# An antibody Fv against a fungal DRBM domain protein

The target is a DRBM domain-containing protein from the sordariomyceta fungi, possibly a single domain of it. Its site is mostly helical, with aromatic and methionine side chains bordered by charged residues and loops.

Target sequence: MGGFYMAYLESLCRRRGWRDPLYETYRSSSGYTCLVLVNGREYQTDLAYESDGLAQENAAMRAFMVCRNFSVNGAKK

Starting Fv: VH: QVQLQHSGGGLEQPGGSLRISCAASGFDIEDDVFSWVRQAPGKGLQWVSTIDGILDKIHYADSVRGRFTVSRDTSKNMVYLQMNSLRVEDTALYYCVKSLFFPPFWGQGTLVTVSS VL: DIQMTQSPATLSVSPGETVTLSCRASQSVSFYLAWYRHKAGQAPMILVSGASNRLSGAPARFSGSGYGTEFTLTITSLQSEDFAVYYCLQYNSYPPTFGQGTKVEVK

A model of the two together, with the target as the first chain:
């Protein structure tokens, strides 16, 4: 099932008329981190991960959760 | 303002059928993922089915595959679970859940009781 | 299927205490893990998803951590609404599976 946040984020961007997400991955001694640009905002990994794919997926997750705007308390937007 | 309103629960006999429903308001269900999760009396939570409108996929738990059908009507903003060939072990409180895997909204649940 | 095992099964504590709940997966679930609080008579409330991502609706006293097979939920300064059953949920692969729950009860 892995990798679905990147797919969900891509689908969200297209449905809203936004450019596809742009990923920039960074390597350090502790692993990989990633920034993703979505509709003019940057989102990044919470931790360093063992591969660039996992870092991209984590960054996509964090972006998708904000961009979906559906927190449990109904916080919008 | 996001709400999920349940309807359609009740009592059925083994082998019977029942359709339960979840009405969404405050958002459009076309671009979303919906799951049914149930809790049998005295038990924990159990995933039942997912209809993924983003990836166009439907998944079922092994225990319900072939008997239950999940569907949606985007014009009415409704999600349905058609339950056929009901068994006593299907007795549970059924929740409709928006986006179970990431920040979800849960309905209040509807009770389905299957007994002879 | 991935089995999720929670510990302890029951935790008896006083308001204001700090507690840590554990969740272990039978195989790696990466960061695809959520934590729920479930009070009787209410719908489950998500607290954390993606292992460590606390949702804006969840109180700041909740924090999640972990990766792979071992995960924790920490609750600082327990409030009255926190006496409930807590579930972890893996969503790395179908079928998504819940742990059996940890009941947090007043001492």
């Amino acid at each position: 099932m892995g990798g679905f946040y990147m797919a969900y984020l891509e689908s969200l961007c297209r449905r809203r008329g936004w450019r596809d997400p742009l990923y920039e991955t960074y390597r350090s001694s502790s692993g990989y981190t990633c920034l993703v640009l979505v509709n003019g905002r940057e989102y990044q990994t919470d931790l360093a991960y063992e591969s660039d794919g996992l870092a991209q997926e984590n960054a996509a997750m964090r972006a998708f959760m904000v961009c979906r705007n559906f927190s449990v308390n109904g916080a919008k937007k | 303002q996001v709400q999920l309103q349940h309807s359609g629960g009740g009592l059925e006999q083994p082998g019977g059928s029942l359709r339960i429903s979840c009405a969404a308001s405050g958002f459009d269900i076309e671009d979303d993922v919906f799951s049914w999760v149930r809790q049998a009396p005295g038990k924990g939570l159990q995933w039942v089915s997912t209809i993924d409108g983003i990836l166009d996929k439907i998944h079922y738990a092994d225990s319900v595959r072939g008997r239950f059908t999940v569907s949606r009507d985007t014009s009415k903003n409704m999600v349905y679970l058609q339950m056929n060939s009901l068994r006593v072990e299907d007795t549970a409180l059924y929740y409709c859940v928006k986006s179970l895997f990431f920040p979800p909204f849960w309905g209040q649940g509807t009770l389905v009781t299957v007994s002879s | 299927d991935i089995q999720m095992t929670q510990s302890p099964a029951t935790l008896s504590v006083s308001p204001g205490e700090t507690v840590t709940l554990s969740c272990r997966a039978s195989q790696s679930v990466s960061f695809y893990l959520a934590w729920y609080r479930h009070k009787a008579g209410q719908a489950p409330m998500i607290l954390v998803s993606g292992a460590s991502n606390r949702l804006s609706g969840a109180p700041a006293r909740f924090s999640g951590s972990g990766y792979g097979t071992e995960f924790t939920l920490t609750i600082t300064s327990l409030q009255s609404e926190d006496f409930a059953v807590y579930y972890c949920l893996q969503y790395n692969s179908y079928p998504p599976t819940f742990g059996q729950g940890t009941k947090v009860e007043v001492k």

All structures and binding outcomes here were computed, and none was measured. Binder residues carry H: or L: for the heavy or light chain, target residues have no prefix, and numbering is sequential along each chain.

At the start, the light-chain aromatics L:F31, L:Y32 and L:Y91 gathered around Y5. CDR-H2 covered Y8, while H:D31 and H:D32 formed salt bridges with R15 and R68, respectively. Each mutant was made from the best design so far, the template.

## The heavy-chain loops and their neighbours

With the template as the baseline, H:E30→Q, H:K98→L and L:Y94→R lowered predicted affinity. Leucine removed a positive charge near R68, which should have been welcome, but the arginine in CDR-L3 gave up the tyrosine's packing against M1. Position H:30 made no lasting contact either way. Any electrostatic relief was apparently outweighed.

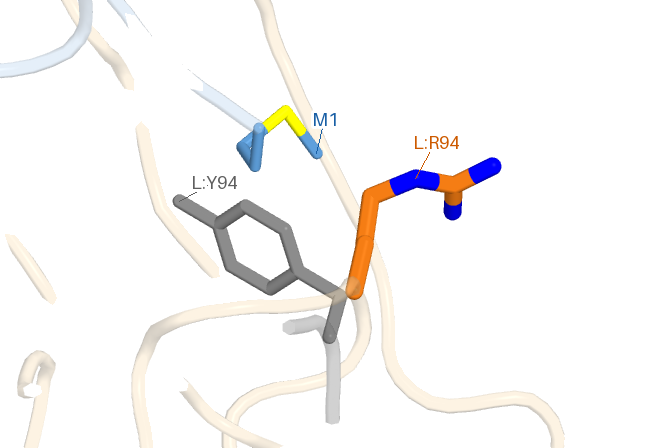
L:Y94→R beside M1, with the old side chain gray, the new one orange and target residues blue. Only one of the repeated predictions is pictured each time, with dashes for its possible hydrogen bonds; only those that persist from model to model count as bonds in the text.

Swapping in H:D52→G, H:S99→Y and L:G50→K left a far weaker predicted binder. The mutant could not be placed reliably, so only the old contacts offered clues. H:D52 had lain against Y8 and hydrogen-bonded to it, while the small H:S99 and L:G50 had grazed the target where larger residues might not fit.

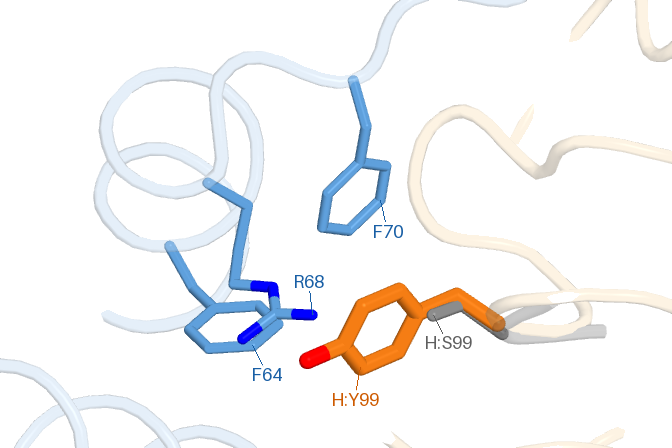
H:S99→Y near F64, R68 and F70, with the mutant laid onto the template's pose.

Basically, H:D52→Y and H:P104→A pushed predicted binding sharply downward. Again no dependable pose emerged. A large ring may have been unable to reproduce the aspartate's interaction with Y8, and the proline, though without stable contacts, may have shaped CDR-H3.

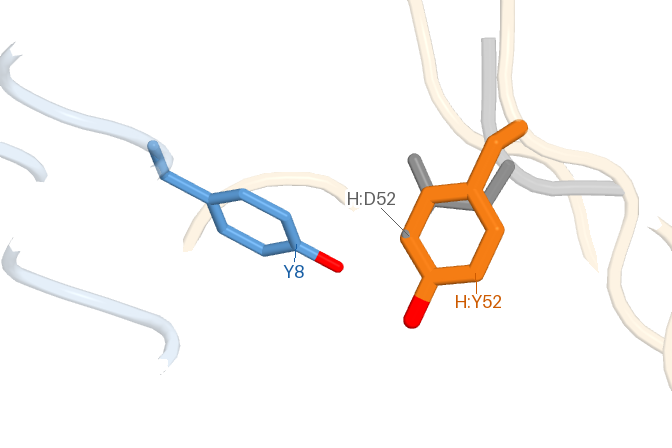
H:D52→Y beside Y8, with the mutant laid onto the template's pose.

## CDR-L2 and the surroundings of Y5

Relative to the template, H:P103→E and L:S52→R raised predicted affinity, and both were carried forward. In CDR-L2, serine had only hydrogen-bonded to D46, whereas the longer arginine formed a salt bridge with it, rested against L47 and hydrogen-bonded to Y49. The glutamate traded proline's packing against M65 for glancing contacts with M65, R68 and N69. Better charge pairing plausibly outweighed the losses, which included the contact between H:V33 and Y8.

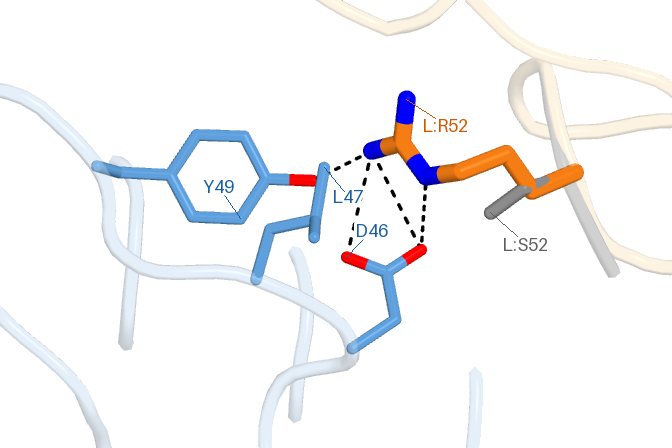
L:S52→R with D46, L47 and Y49.

Swapping in H:E30→D, H:F101→H and L:S56→F gave a stronger predicted binder, which became the template. In CDR-H3, histidine kept the phenylalanine's contact with F4, added packing against Y5, and hydrogen-bonded to Y5 through its side chain instead of its backbone. A polar ring seemed to suit this spot, although H:D30 also brushed R15 and H:V33 regained Y8. L:F56 had no persistent contact in this model.

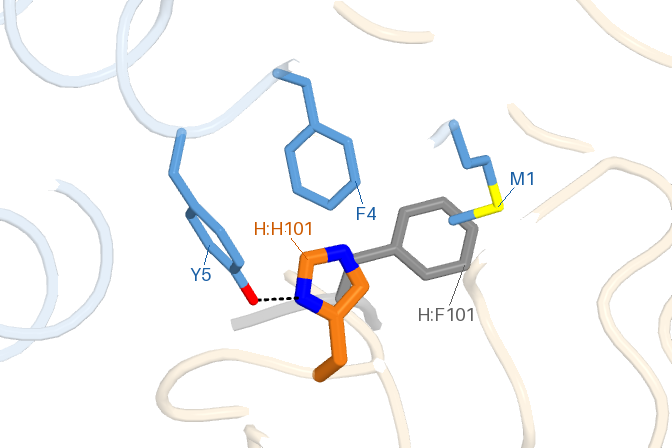
H:F101→H with M1, F4 and Y5.

L:S30→K and L:Y32→S pushed computed binding steeply downward. The CDR-L1 tyrosine had nestled among G2, F4, Y5 and E57, hydrogen-bonding to E57 and the G3 backbone. Serine kept none of this, and L:F31 and L:Y91 each lost an interaction with Y5. The lysine's new packing against L54 was apparently poor compensation.

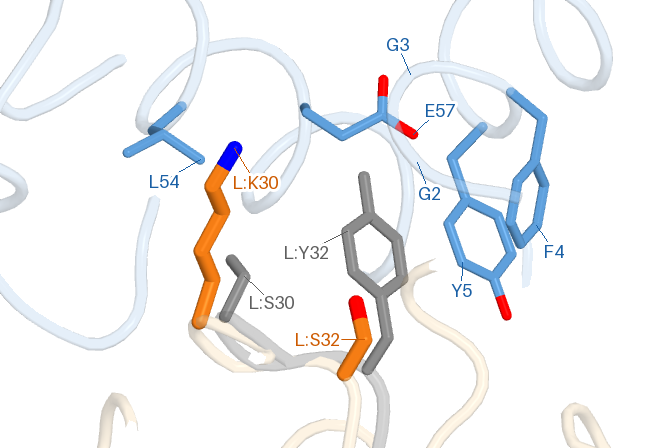
L:Y32→S and L:S30→K with G2, G3, F4, Y5, L54 and E57.

Against the template, L:N53→T and L:P96→F raised modelled affinity, and both were kept. Threonine skimmed M61, R62 and M65 as asparagine had, and now D46 too. Position L:96 in CDR-L3 had no regular target contact before or after, and H:F102 lost its packing against Y8. The contacts did not explain this gain.

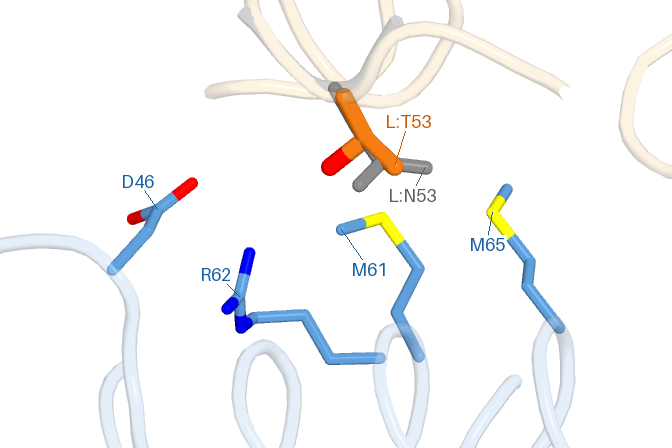
L:N53→T with D46, M61, R62 and M65.

## The aromatic patch from F4 to F64

Swapping in H:I54→F, L:S30→V and L:Y91→L left a much weaker predicted binder. The phenylalanine extended CDR-H2's reach from Y8 to L12, R15 and F64, while valine, like serine, merely grazed L54. Leucine, however, lost the tyrosine's packing against F4 and Y5 and its hydrogen bond to Y5, and the H:H101 side chain also let go of Y5. The extra contact around Y8 seemingly could not repay this.

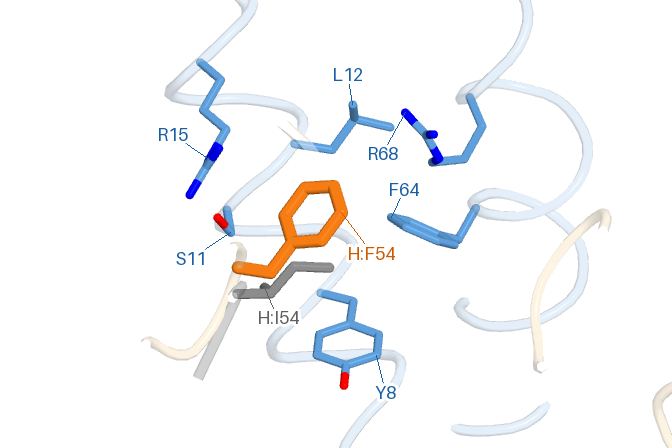
H:I54→F with Y8, L12, R15 and F64.

Basically, H:D52→Q and L:Y91→F drove predicted binding far downward. No trustworthy pose was found. These modest substitutions removed the carboxylate that had bonded to Y8 and the hydroxyl that had bonded to Y5, and either loss could have been responsible.

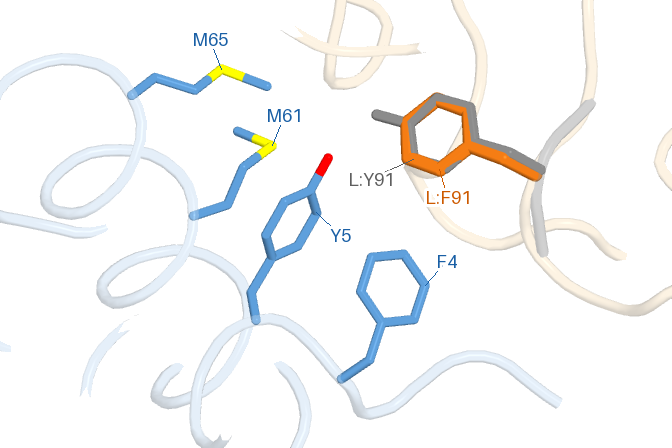
L:Y91→F near F4, Y5, M61 and M65, with the mutant laid onto the template's pose.

With the template as the baseline, H:I54→V and H:F102→Y greatly lowered expected affinity. Yet valine kept Y8 and added F64, with backbone hydrogen bonds to S11 and R15, and tyrosine reached beyond F64 and M65 to Y5, Y8 and R68. Across the interface, L:F31 lost Y5 and M61, so the heavy-chain gains may have come from a shift that unseated the light chain.

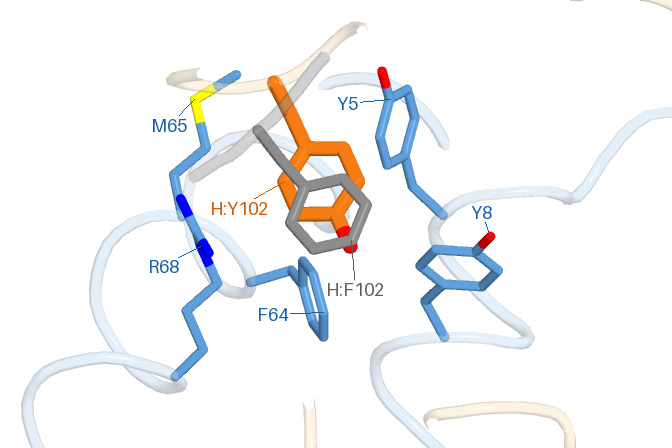
H:F102→Y with Y5, Y8, F64, M65 and R68.

## The D46 to E50 loop and the rim

Swapping in L:F31→N and L:R52→M made the Fv a far weaker binder in the model. The phenylalanine had spanned Y5, Y49, E57, N58 and M61, but the small, polar asparagine only brushed Y49 and L54. Methionine retained L47 but could not supply arginine's salt bridge to D46 or hydrogen bond to Y49.

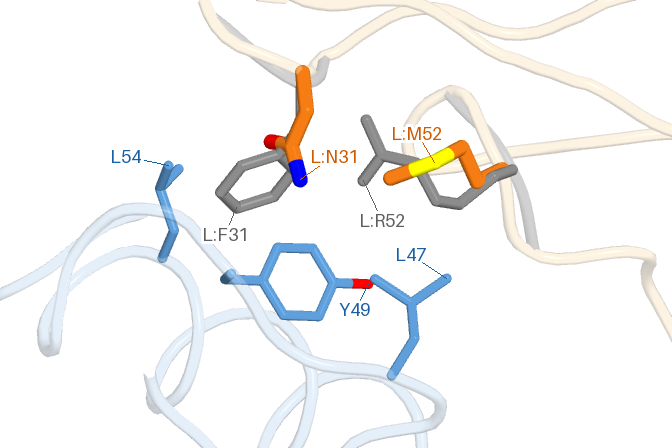
L:F31→N and L:R52→M with L47, Y49 and L54, the template laid onto the mutant's pose.

L:F31→Y and the reversion L:F56→S pushed predicted binding strongly downward. Tyrosine kept Y49, met L54 and hydrogen-bonded to E50, but left Y5, E57, N58 and M61. Its hydroxyl may have been hard to accommodate in the old position. Serine also gave up a contact with N69 that L:F56 made in this template.

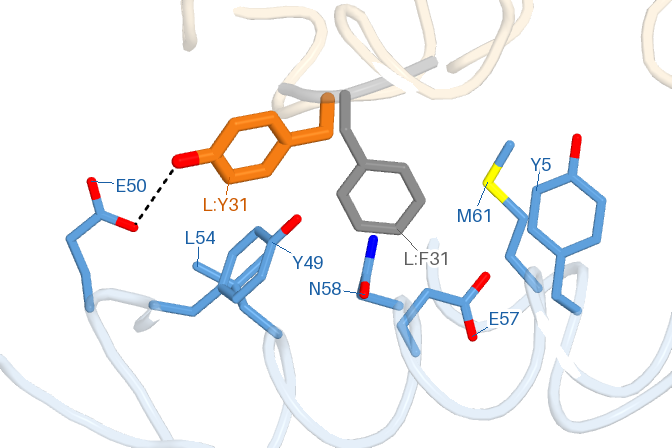
L:F31→Y with Y5, Y49, E50, L54, E57, N58 and M61.

Compared with the template, H:L55→I and L:F56→Y lowered predicted affinity. Isoleucine lay against Y8 as leucine had, while tyrosine exchanged firm contact with N69 for light touches on N69 and K76. Looser packing at this rim was a possible cause, though the altered branching beside Y8 could also have mattered.

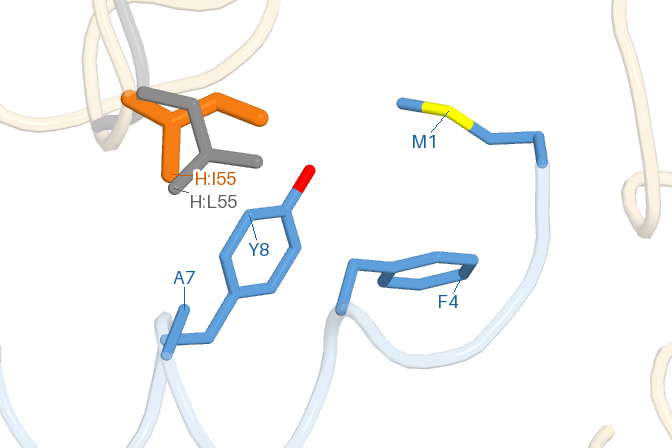
H:L55→I with M1, F4, A7 and Y8.

Swapping in H:S99→K and L:R52→P left a much poorer predicted binder. Where serine had grazed R68, lysine brought a like charge close, and the salt bridge from H:D32 to R68 disappeared. Proline reduced arginine's network with D46, L47 and Y49 to a faint contact with D46. Charge pairing thus seemed to suffer on both chains.

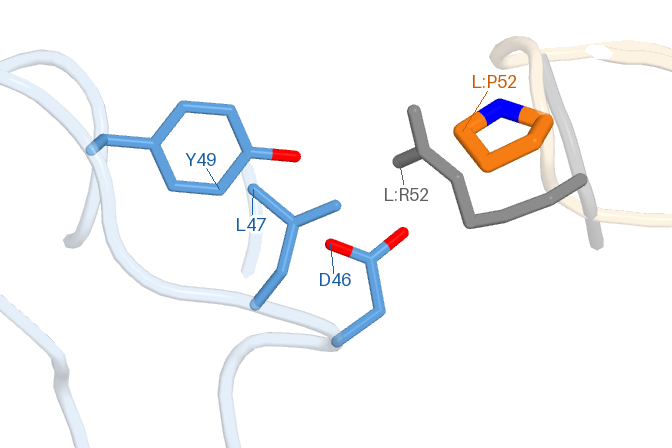
L:R52→P with D46, L47 and Y49.

Basically, H:F102→Y and L:N92→L pushed modelled binding downward. This time the tyrosine simply matched phenylalanine's packing against F64 and M65. Leucine lost the backbone-to-backbone hydrogen bond with G2, and the framework residue L:Y67 lost its packing against E50. Those losses might explain the drop, but a cost from the added hydroxyl could not be excluded.

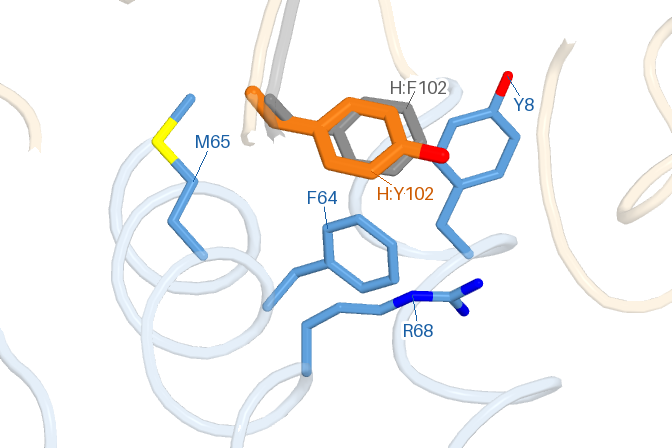
H:F102→Y with Y8, F64, M65 and R68.

## The whole interface

The best design combined H:E30→D, H:F101→H, H:P103→E, L:S52→R, L:N53→T, L:S56→F and L:P96→F. It was predicted to bind far better than the starting Fv, through a confidently modelled interface in which H:E103 formed a salt bridge with R68.

Final Fv: VH: QVQLQHSGGGLEQPGGSLRISCAASGFDIDDDVFSWVRQAPGKGLQWVSTIDGILDKIHYADSVRGRFTVSRDTSKNMVYLQMNSLRVEDTALYYCVKSLHFEPFWGQGTLVTVSS VL: DIQMTQSPATLSVSPGETVTLSCRASQSVSFYLAWYRHKAGQAPMILVSGARTRLFGAPARFSGSGYGTEFTLTITSLQSEDFAVYYCLQYNSYPFTFGQGTKVEVK

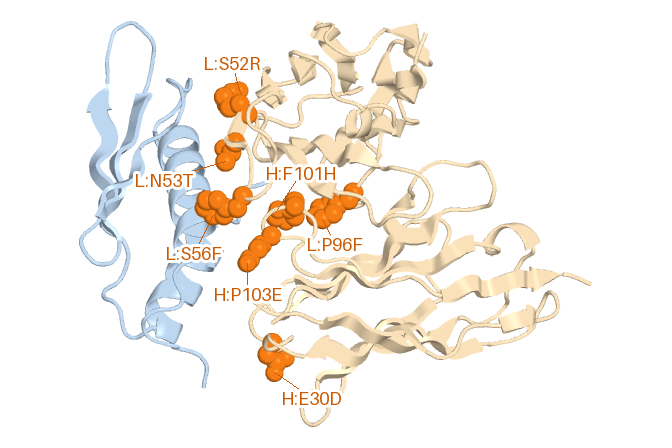
The final complex, with the target pale blue, the binder pale orange and side chains that differ from the start as orange spheres.

Every mutant carried several substitutions, so preferences at single positions remain inferences. Around Y5, the predictions favored a cluster of rings: phenylalanine at L:31, hydrogen-bonding tyrosines at L:32 and L:91, and histidine at H:101. Beside Y8 they favored aspartate at H:52 with aliphatic neighbours, and over F64 and M65, phenylalanine at H:102. At the edges they favored complementary charge, with arginine at L:52 for D46 and acidic residues at H:31 for R15 and at H:32 and H:103 for R68, along with phenylalanine at L:56 against N69.

They disfavored replacing H:D52, shrinking the light-chain aromatics, adding or removing their hydroxyls, and putting a bulky or positive residue at H:99. Extra heavy-chain contacts brought no net predicted benefit when the light chain's hold on Y5 loosened.